# Fitting a nanobody to the helices of a DUF4180 protein

The surface this nanobody covered, on a DUF4180 domain-containing protein from Paenibacillus, was mostly helical. It offered a leucine, a phenylalanine and a tyrosine among polar and charged neighbors, with a histidine on an adjoining loop.

Target sequence: MKIESIQKEQQGYILCRPDDHPLRTEQDVLDLISVCFEHNSYKLLLHEGTLSDEFYNLRTGLAGTALQKLINYHIKAAAVIRTEETTQGRFKELLTELNKGEDFRVFVSETEALAWLLG

Starting nanobody: EVQLVESGGGLVQPGGSLTLSCAASGSTSSLDIMAWYRQAPGKKRELVAGIELGGGALYMDSVKGRFTISRDNAKNSVYLQMNSLRAEDTAVYYCAAGEFGSDWLLDYWGQGTLVTVSS

Backbone model:
């Protein structure tokens, strides 16, 4: 994952972009949380392509684990995913529940994700 | 209702090792995250390492590979093993703990223990 600390109009967030190492494991989630604390920036944007196939596969438990950790560390996060991922099996049900909360939401538009994350 | 007492600080030579301990007492059943912070003279207090009730740990980049956080849930204690100490690690080290579901990441703080790394 490529990581950038962004400061705009007195608001900070961490931008996570895809590279050769997508978010795949529980340790990757903890490493990402540590970056938030390193930069004192507790809002996180996961750009399209950052999430692994393991994230979308609910049998792995990775999505649930990631949510639990983000809540525990008081990190607000938005993820941008492809439209086709919004219809995948039981992940669609998870998206519905996530988007009821104020801690982690999933979007198909980066503009909408940032508006919610920063707004 | 929770008191945190740190111990194990002291003077150590560069390259040396030191173990910090923190014992929690009182109404400890709701504690989730425990963490070590440090504050060097003239600097802001910063996170060093954190550990979840389930054992997941995170580290700031400056201490990765040199420091290890651990906890003994039966004793309500958290430890910081510090190896390969450098002058830059000189600081007052604070133990902190947070309750599950709290509005604050960290609800309780210890009084601190001084670590001095000097020739």

All structures and outcomes here were computed, and remain predictions untested by experiment. Each mutant was built from and compared with the parent sequence, meaning the best design up to that point. Residues are numbered sequentially along each chain, rather than by an antibody scheme, and every swap is in the binder.

## 1. Leu58Gln + Phe100Leu

The binder's Leu58, in CDR2, lay against target Leu30, Ile33, Ser34 and Tyr73, while its Phe100, in CDR3, had no steady partner. The pair of swaps was predicted to be strongly affinity-reducing.

No reliable binding arrangement emerged. Glutamine's polar amide probably suited that largely hydrophobic patch poorly, though Phe100Leu may have contributed.

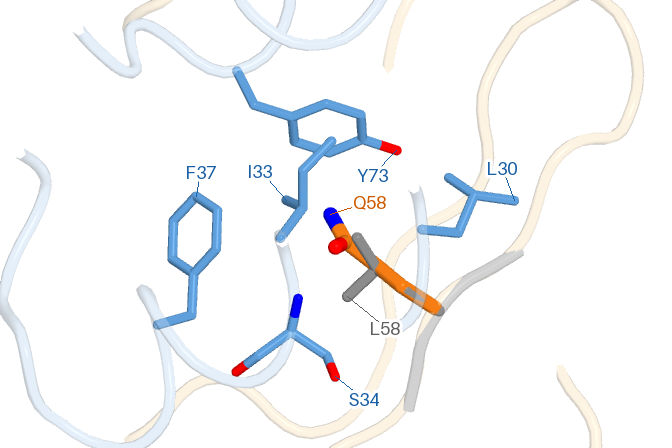
Leu58Gln, with the old side chain gray, the new one orange, and target Leu30, Ile33, Ser34, Phe37 and Tyr73 blue. Dashes in these pictures mark polar contacts in a single prediction; a bond that most other predictions lack is treated as absent in the text.

## 2. Ile33Leu + Leu105Ala

The binder's own Ile33, in CDR1, rested on target Tyr73, and Leu105 in CDR3 met target Phe37 and Tyr73. For this mutant, modelled association was disfavored relative to the parent sequence.

Its placement on the target was uncertain. Alanine was likely too short to reach both rings, but its effect could not be separated from the altered branching at position 33.

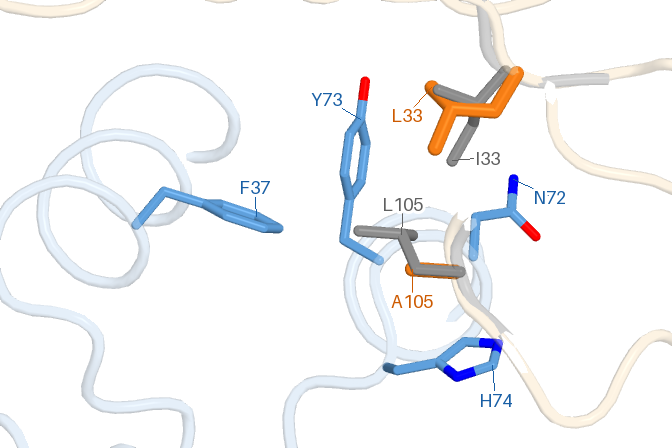
Leu105Ala + Ile33Leu beside target Phe37, Asn72, Tyr73 and His74.

## 3. Gly56Thr + Leu105Tyr

Gly56 in CDR2 grazed target Leu30, and binder Leu105 sat against target Phe37 and Tyr73. With threonine and tyrosine tried in their places, predicted binding dropped sharply.

The complex could not be modelled with confidence. A rigid, hydroxyl-tipped ring may have fitted badly where leucine had nestled, although neither swap was tested alone.

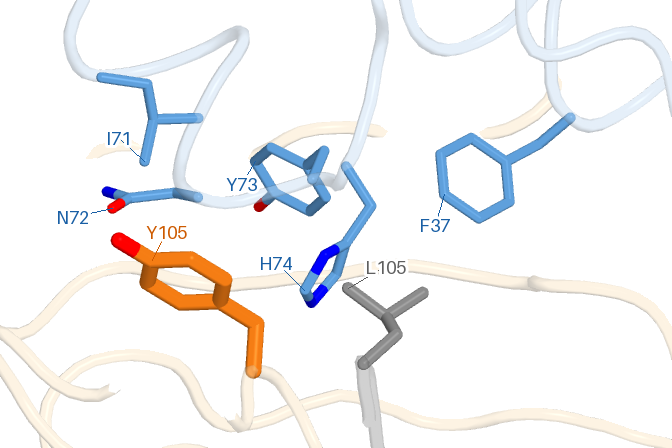
Leu105Tyr near target Phe37, Asn72, Tyr73 and His74.

## 4. Asp103Gln + Leu105Tyr

Both swaps fell in CDR3, where Asp103 brushed target His74 and Leu105 leaned on target Phe37 and Tyr73. The prediction marked them as heavily affinity-reducing.

The new contacts were unresolved. Tyrosine at 105 had now fared badly with different companions, suggesting that the target's rings did not welcome a larger neighbor there.

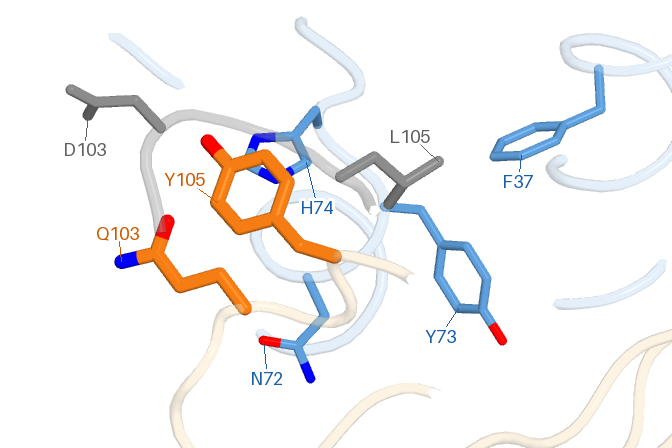
Leu105Tyr + Asp103Gln with target Phe37, Asn72, Tyr73 and His74.

## 5. Asp32Glu + Asp103Tyr

These binder aspartates made only glancing contact, Asp32 in CDR1 with target Asn72 and Asp103 with target His74. Computed association was less favorable than for the parent sequence.

No dependable structure resulted. One swap lengthened an acid and the other replaced an acid with a ring, but such faint original contacts did not explain the loss.

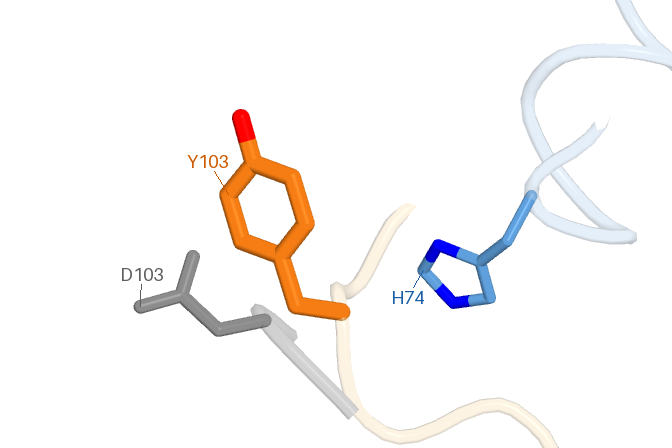
Asp103Tyr next to target His74.

## 6. Leu58Asp + Asp103Gly

Binder Leu58 covered target Leu30, Ile33, Ser34 and Tyr73, whereas binder Asp103 just reached target His74. When these swaps were tried, binding fell steeply in the model.

The nanobody found no well-defined seat. Burying a carboxylate against hydrophobic side chains is costly, making Leu58Asp the likelier cause, though glycine could also have loosened CDR3.

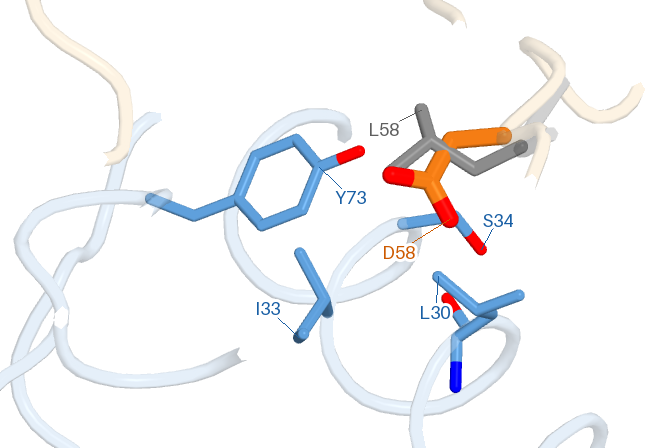
Leu58Asp among target Leu30, Ile33, Ser34 and Tyr73.

## 7. Ser102Arg

Ser102 in CDR3 skimmed target His74. Exchanging this small polar residue for a long, positively charged one was predicted to be strongly affinity-reducing.

The binding geometry became uncertain. Arginine alone was responsible in this background, but serine's marginal contact did not reveal why.

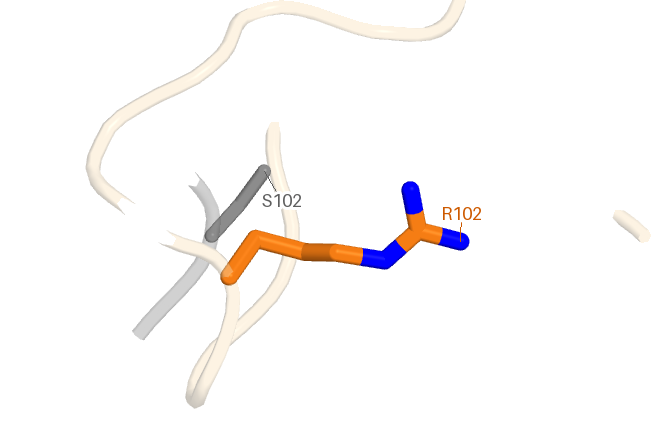
The binder's Ser102Arg swap in close-up.

## 8. Gly56Ile

With no side chain, binder Gly56 hardly reached target Leu30. For the binder carrying isoleucine there, predicted association was favored over the parent sequence.

Ile56 settled against target Glu26 and Leu30, and elsewhere binder Phe100 gained contact with target Asn72 and Tyr73. The added hydrocarbon probably covered surface that glycine had left open. This mutant became the parent sequence.

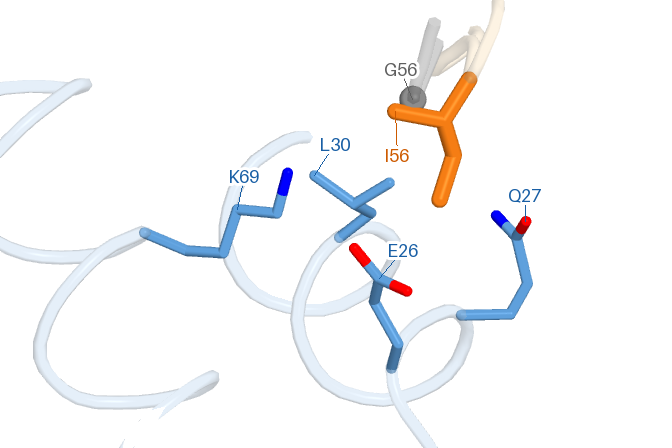
Gly56Ile with target Glu26, Gln27, Leu30 and Lys69.

## 9. Tyr59Asn + Leu105Ala

Tyr59 in CDR2 shared a backbone hydrogen bond with target Ser34, and binder Leu105 bridged target Phe37 and Tyr73. With both replaced, modelled binding dropped a long way.

No trustworthy complex emerged. A backbone bond need not depend on the side chain, so suspicion fell again on shortening Leu105, although Tyr59 may also have supported CDR2.

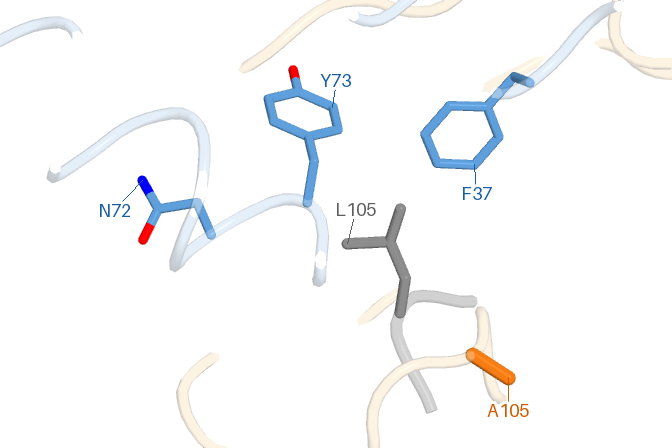
Leu105Ala facing target Phe37, Asn72 and Tyr73.

## 10. Phe100His + Asp103Ser

Binder Phe100 now lay against target Asn72 and Tyr73, while binder Asp103 remained at the fringe of target His74. The combination was computed to be severely affinity-reducing.

The mutant could not be placed reliably. Histidine's smaller, more polar ring was plausibly a poor substitute for phenylalanine, though the serine's share was unknown.

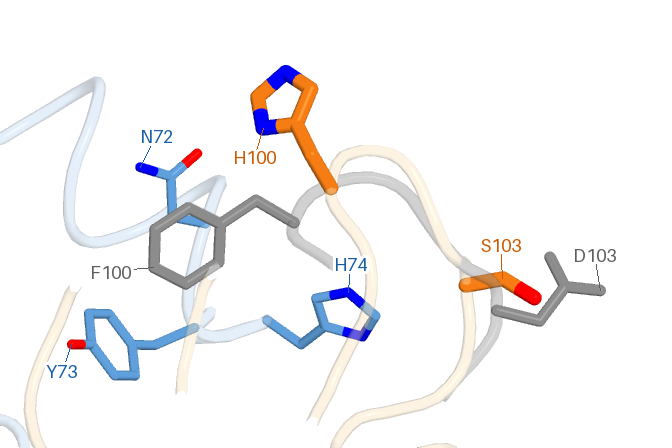
Phe100His + Asp103Ser near target Asn72, Tyr73 and His74.

## 11. Leu58Gly + Leu105Pro

In the parent sequence, Leu58 touched target Ser34 and Tyr73, and Leu105 touched target Phe37 and Tyr73. Without these leucines, predicted association was strongly disfavored.

The interface was left undefined. Glycine removed a side chain and proline constrained the backbone, so the pair likely stripped hydrophobic cover from target Tyr73 and may have distorted CDR3.

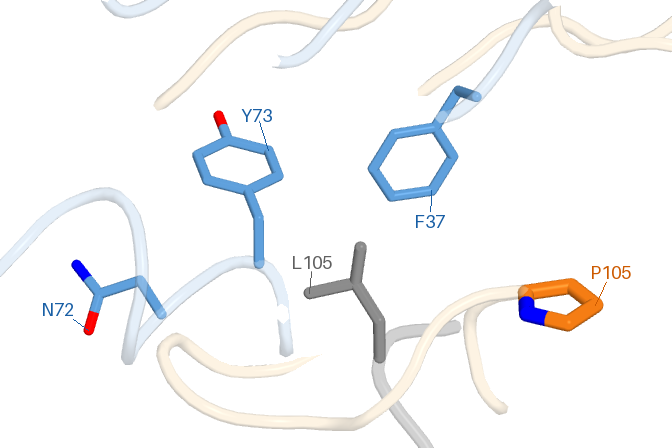
Leu105Pro beside target Phe37, Asn72 and Tyr73.

## 12. Glu52Asp

Glu52 in CDR2 formed a salt bridge with target Lys69, and both leaned on and hydrogen-bonded to target Tyr73. With the shorter acid in its place, binding fell sharply, according to the model.

The nanobody shifted. Asp52 lost the salt bridge and lay against target Asn72 and Tyr73, hydrogen-bonding to both, the latter through backbone. Fresh contacts appeared, including binder Asp32 with target His74, but binder Met60 left target Glu38 and binder Phe100 left target Asn72 and Tyr73. Glutamate's reach apparently mattered, since its charge had been kept.

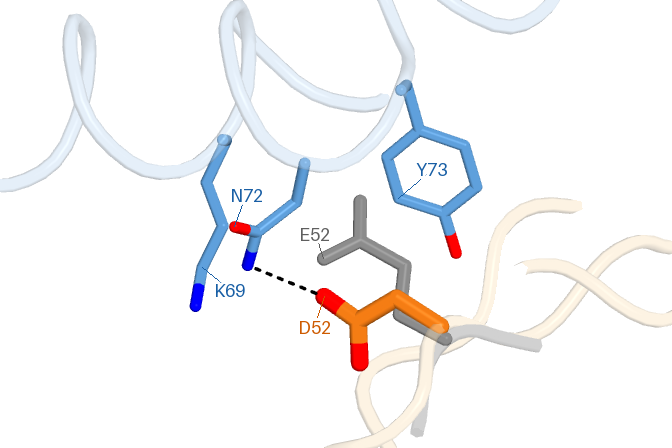
Glu52Asp with target Lys69, Asn72 and Tyr73.

## 13. Ile33Leu + Glu52Gln

The binder's Ile33 and Glu52 both met target Tyr73, and Glu52 also paired with target Lys69. These swaps were predicted to be strongly affinity-reducing.

No clear docking arrangement remained. Glutamine kept glutamate's length but lacked the charge for a salt bridge, a plausible cause, though Ile33Leu could have added to the loss.

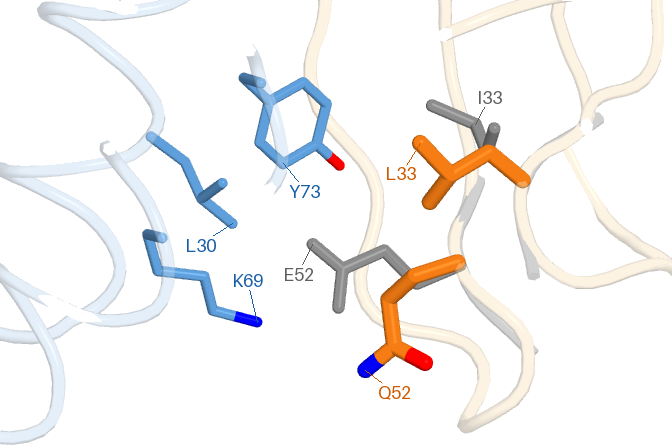
Glu52Gln + Ile33Leu near target Leu30, Lys69 and Tyr73.

## 14. Ile56Gly + Leu58Phe

Binder Ile56, which rested on target Glu26 and Leu30, returned to glycine, while binder Leu58, against target Ser34 and Tyr73, became phenylalanine. Modelled association was favored over the parent sequence.

Phe58 spanned target Leu30, Ser34 and Tyr73. Gly56 only grazed Leu30, and a salt bridge between binder Lys64 and target Asp31 disappeared. Because isoleucine had earlier beaten glycine, the broad aromatic ring probably outweighed these losses, though it was never tested alone. Both swaps were carried forward.

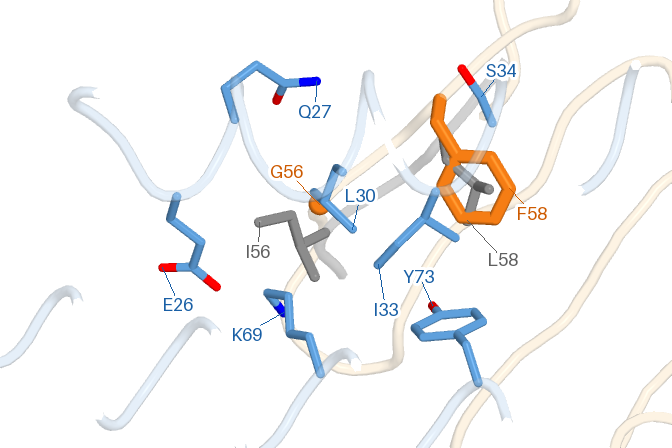
Leu58Phe + Ile56Gly among target Glu26, Leu30, Ser34 and Tyr73.

## 15. Glu52Asp + Tyr59Arg

Binder Glu52 held target Lys69 and Tyr73 while sitting near the like-charged target Glu26, and binder Tyr59 lightly touched target Ser34. Once both were swapped, predicted binding dropped steeply.

Asp52 kept the salt bridge this time and engaged target Asn72 and Tyr73, while Arg59 stayed peripheral. The nanobody shifted again, widening Phe58's contact but losing backbone hydrogen bonds with target Gln27 and Glu38. The shorter acid seemed to secure its partners at the expense of the wider fit.

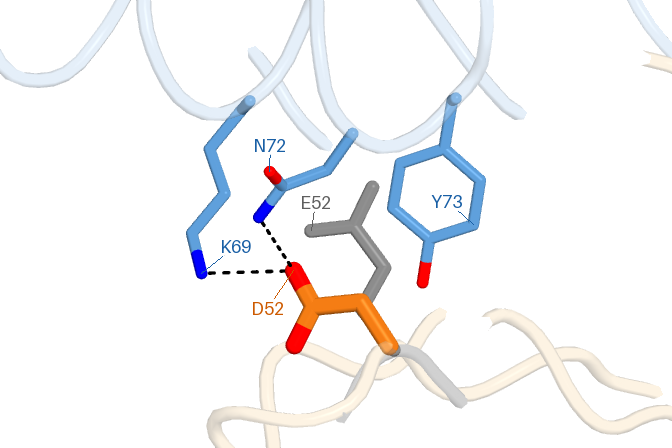
Glu52Asp beside target Lys69, Asn72 and Tyr73.

## 16. Asp103Pro + Leu106Phe

In CDR3, Asp103 skirted target His74 and Leu106 had no lasting target contact. The model rated this pair as heavily affinity-reducing.

The bound arrangement was uncertain, and direct contacts offered no explanation. Proline or the bulkier ring may have reshaped the loop carrying Phe100 and Leu105.

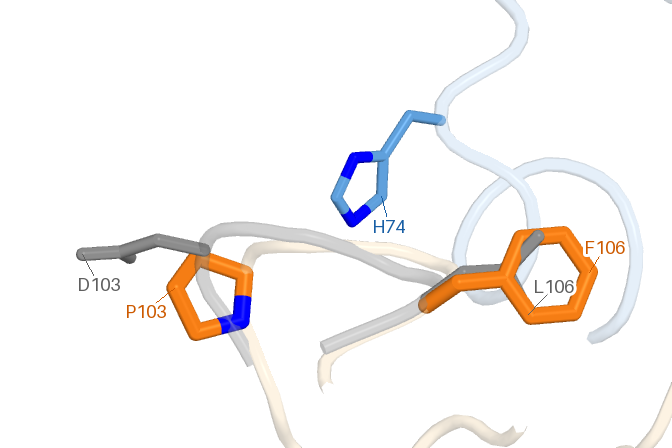
Asp103Pro + Leu106Phe with target His74.

## 17. Glu52Met

Binder Glu52 bonded with target Lys69 and Tyr73, close to the negative charge of target Glu26. For the binder carrying methionine, computed association was far less favorable than for the parent sequence.

No convincing complex formed in the model. Any relief from charge repulsion was probably outweighed by giving up the salt bridge and hydrogen bond.

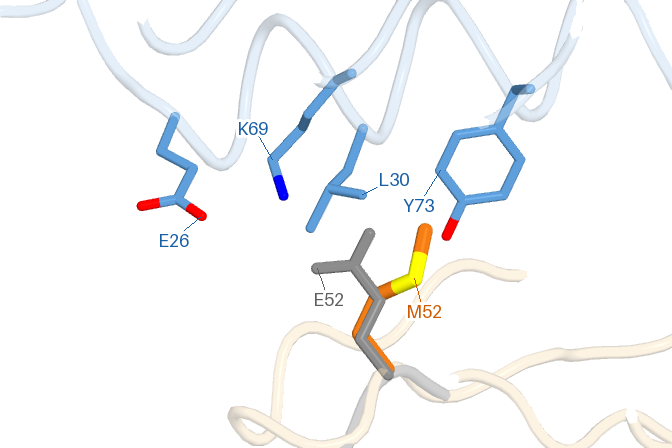
Glu52Met among target Glu26, Leu30, Lys69 and Tyr73.

## 18. Gly56Met + Ser102Arg

Binder Gly56 scarcely met target Leu30, and binder Ser102 now shared a backbone hydrogen bond with target His74. With these swaps in place, predicted binding rose.

Met56 stretched across target Glu26, Gln27 and Leu30, Arg102 kept the backbone bond, and binder Glu52 gained contact with target Leu30. Methionine seemed the likelier contributor, echoing isoleucine, but was not isolated. The contacts did not explain why arginine, so costly earlier, was accommodated here. This mutant became the parent sequence.

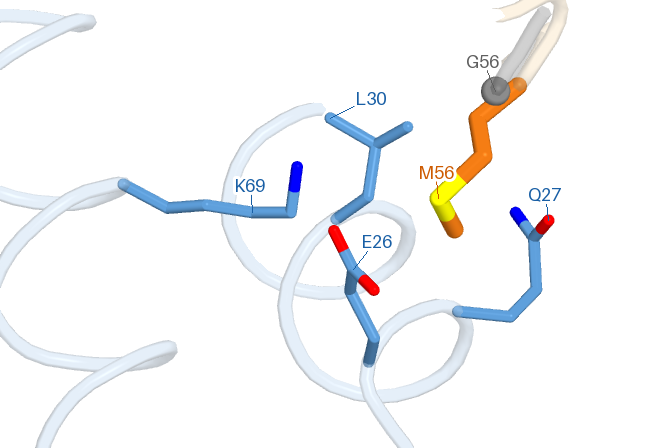
Gly56Met with target Glu26, Gln27, Leu30 and Lys69.

## 19. Phe100Asp

The ring of binder Phe100 rested against target Asn72 and Tyr73. Aspartate in its place was predicted to be strongly affinity-reducing.

The nanobody no longer had a dependable position. A small, charged side chain presumably could not replace the ring's nonpolar surface, consistent with the earlier mutant containing histidine there.

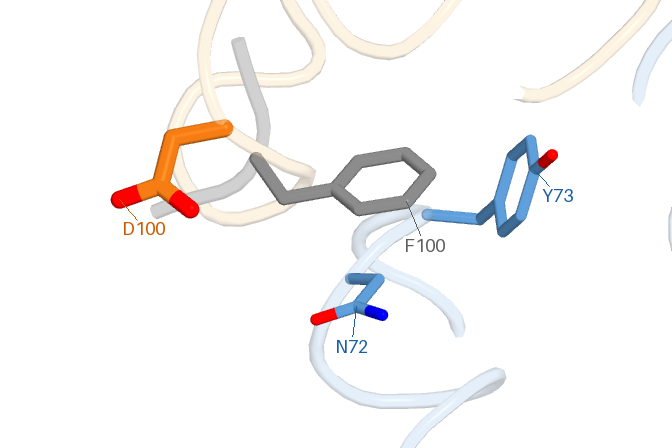
Phe100Asp next to target Asn72 and Tyr73.

## What this target wants from a binder

The best design was mutant 18, which differed from the start by Gly56Met + Leu58Phe + Ser102Arg. It was predicted to bind far better than the starting nanobody, with a confidently modelled interface.

Final nanobody: EVQLVESGGGLVQPGGSLTLSCAASGSTSSLDIMAWYRQAPGKKRELVAGIELGGMAFYMDSVKGRFTISRDNAKNSVYLQMNSLRAEDTAVYYCAAGEFGRDWLLDYWGQGTLVTVSS

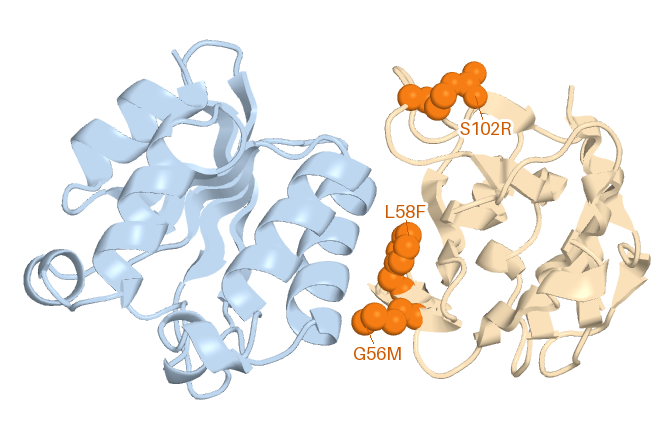
The final complex, with the target pale blue, the binder pale orange, and the side chains of Gly56Met, Leu58Phe and Ser102Arg as orange spheres.

The predictions favored surrounding target Tyr73 with the binder's Ile33, Glu52, Phe58, Phe100 and Leu105. That meant aromatic rings at 58 and 100, and a medium-sized aliphatic side chain at 105 that also reached target Phe37. Position 52 appeared to need both the length and the charge of glutamate to engage target Lys69 and Tyr73. At 56, a hydrophobic side chain over target Glu26 and Leu30 was favored, while binder Ala57, Asp61 and Arg102 made backbone hydrogen bonds with target Gln27, Glu38 and His74, respectively.

The predictions argued against shortening or neutralizing Glu52 and against polar residues at 100. Mutants with glutamine, aspartate or glycine at 58, or alanine, proline or tyrosine at 105, also fared poorly, though always as paired swaps. Even lightly engaged CDR3 positions called for care: every mutant that replaced Asp103 lost ground, and arginine at 102 appeared in a favored design only alongside Met56 and Phe58.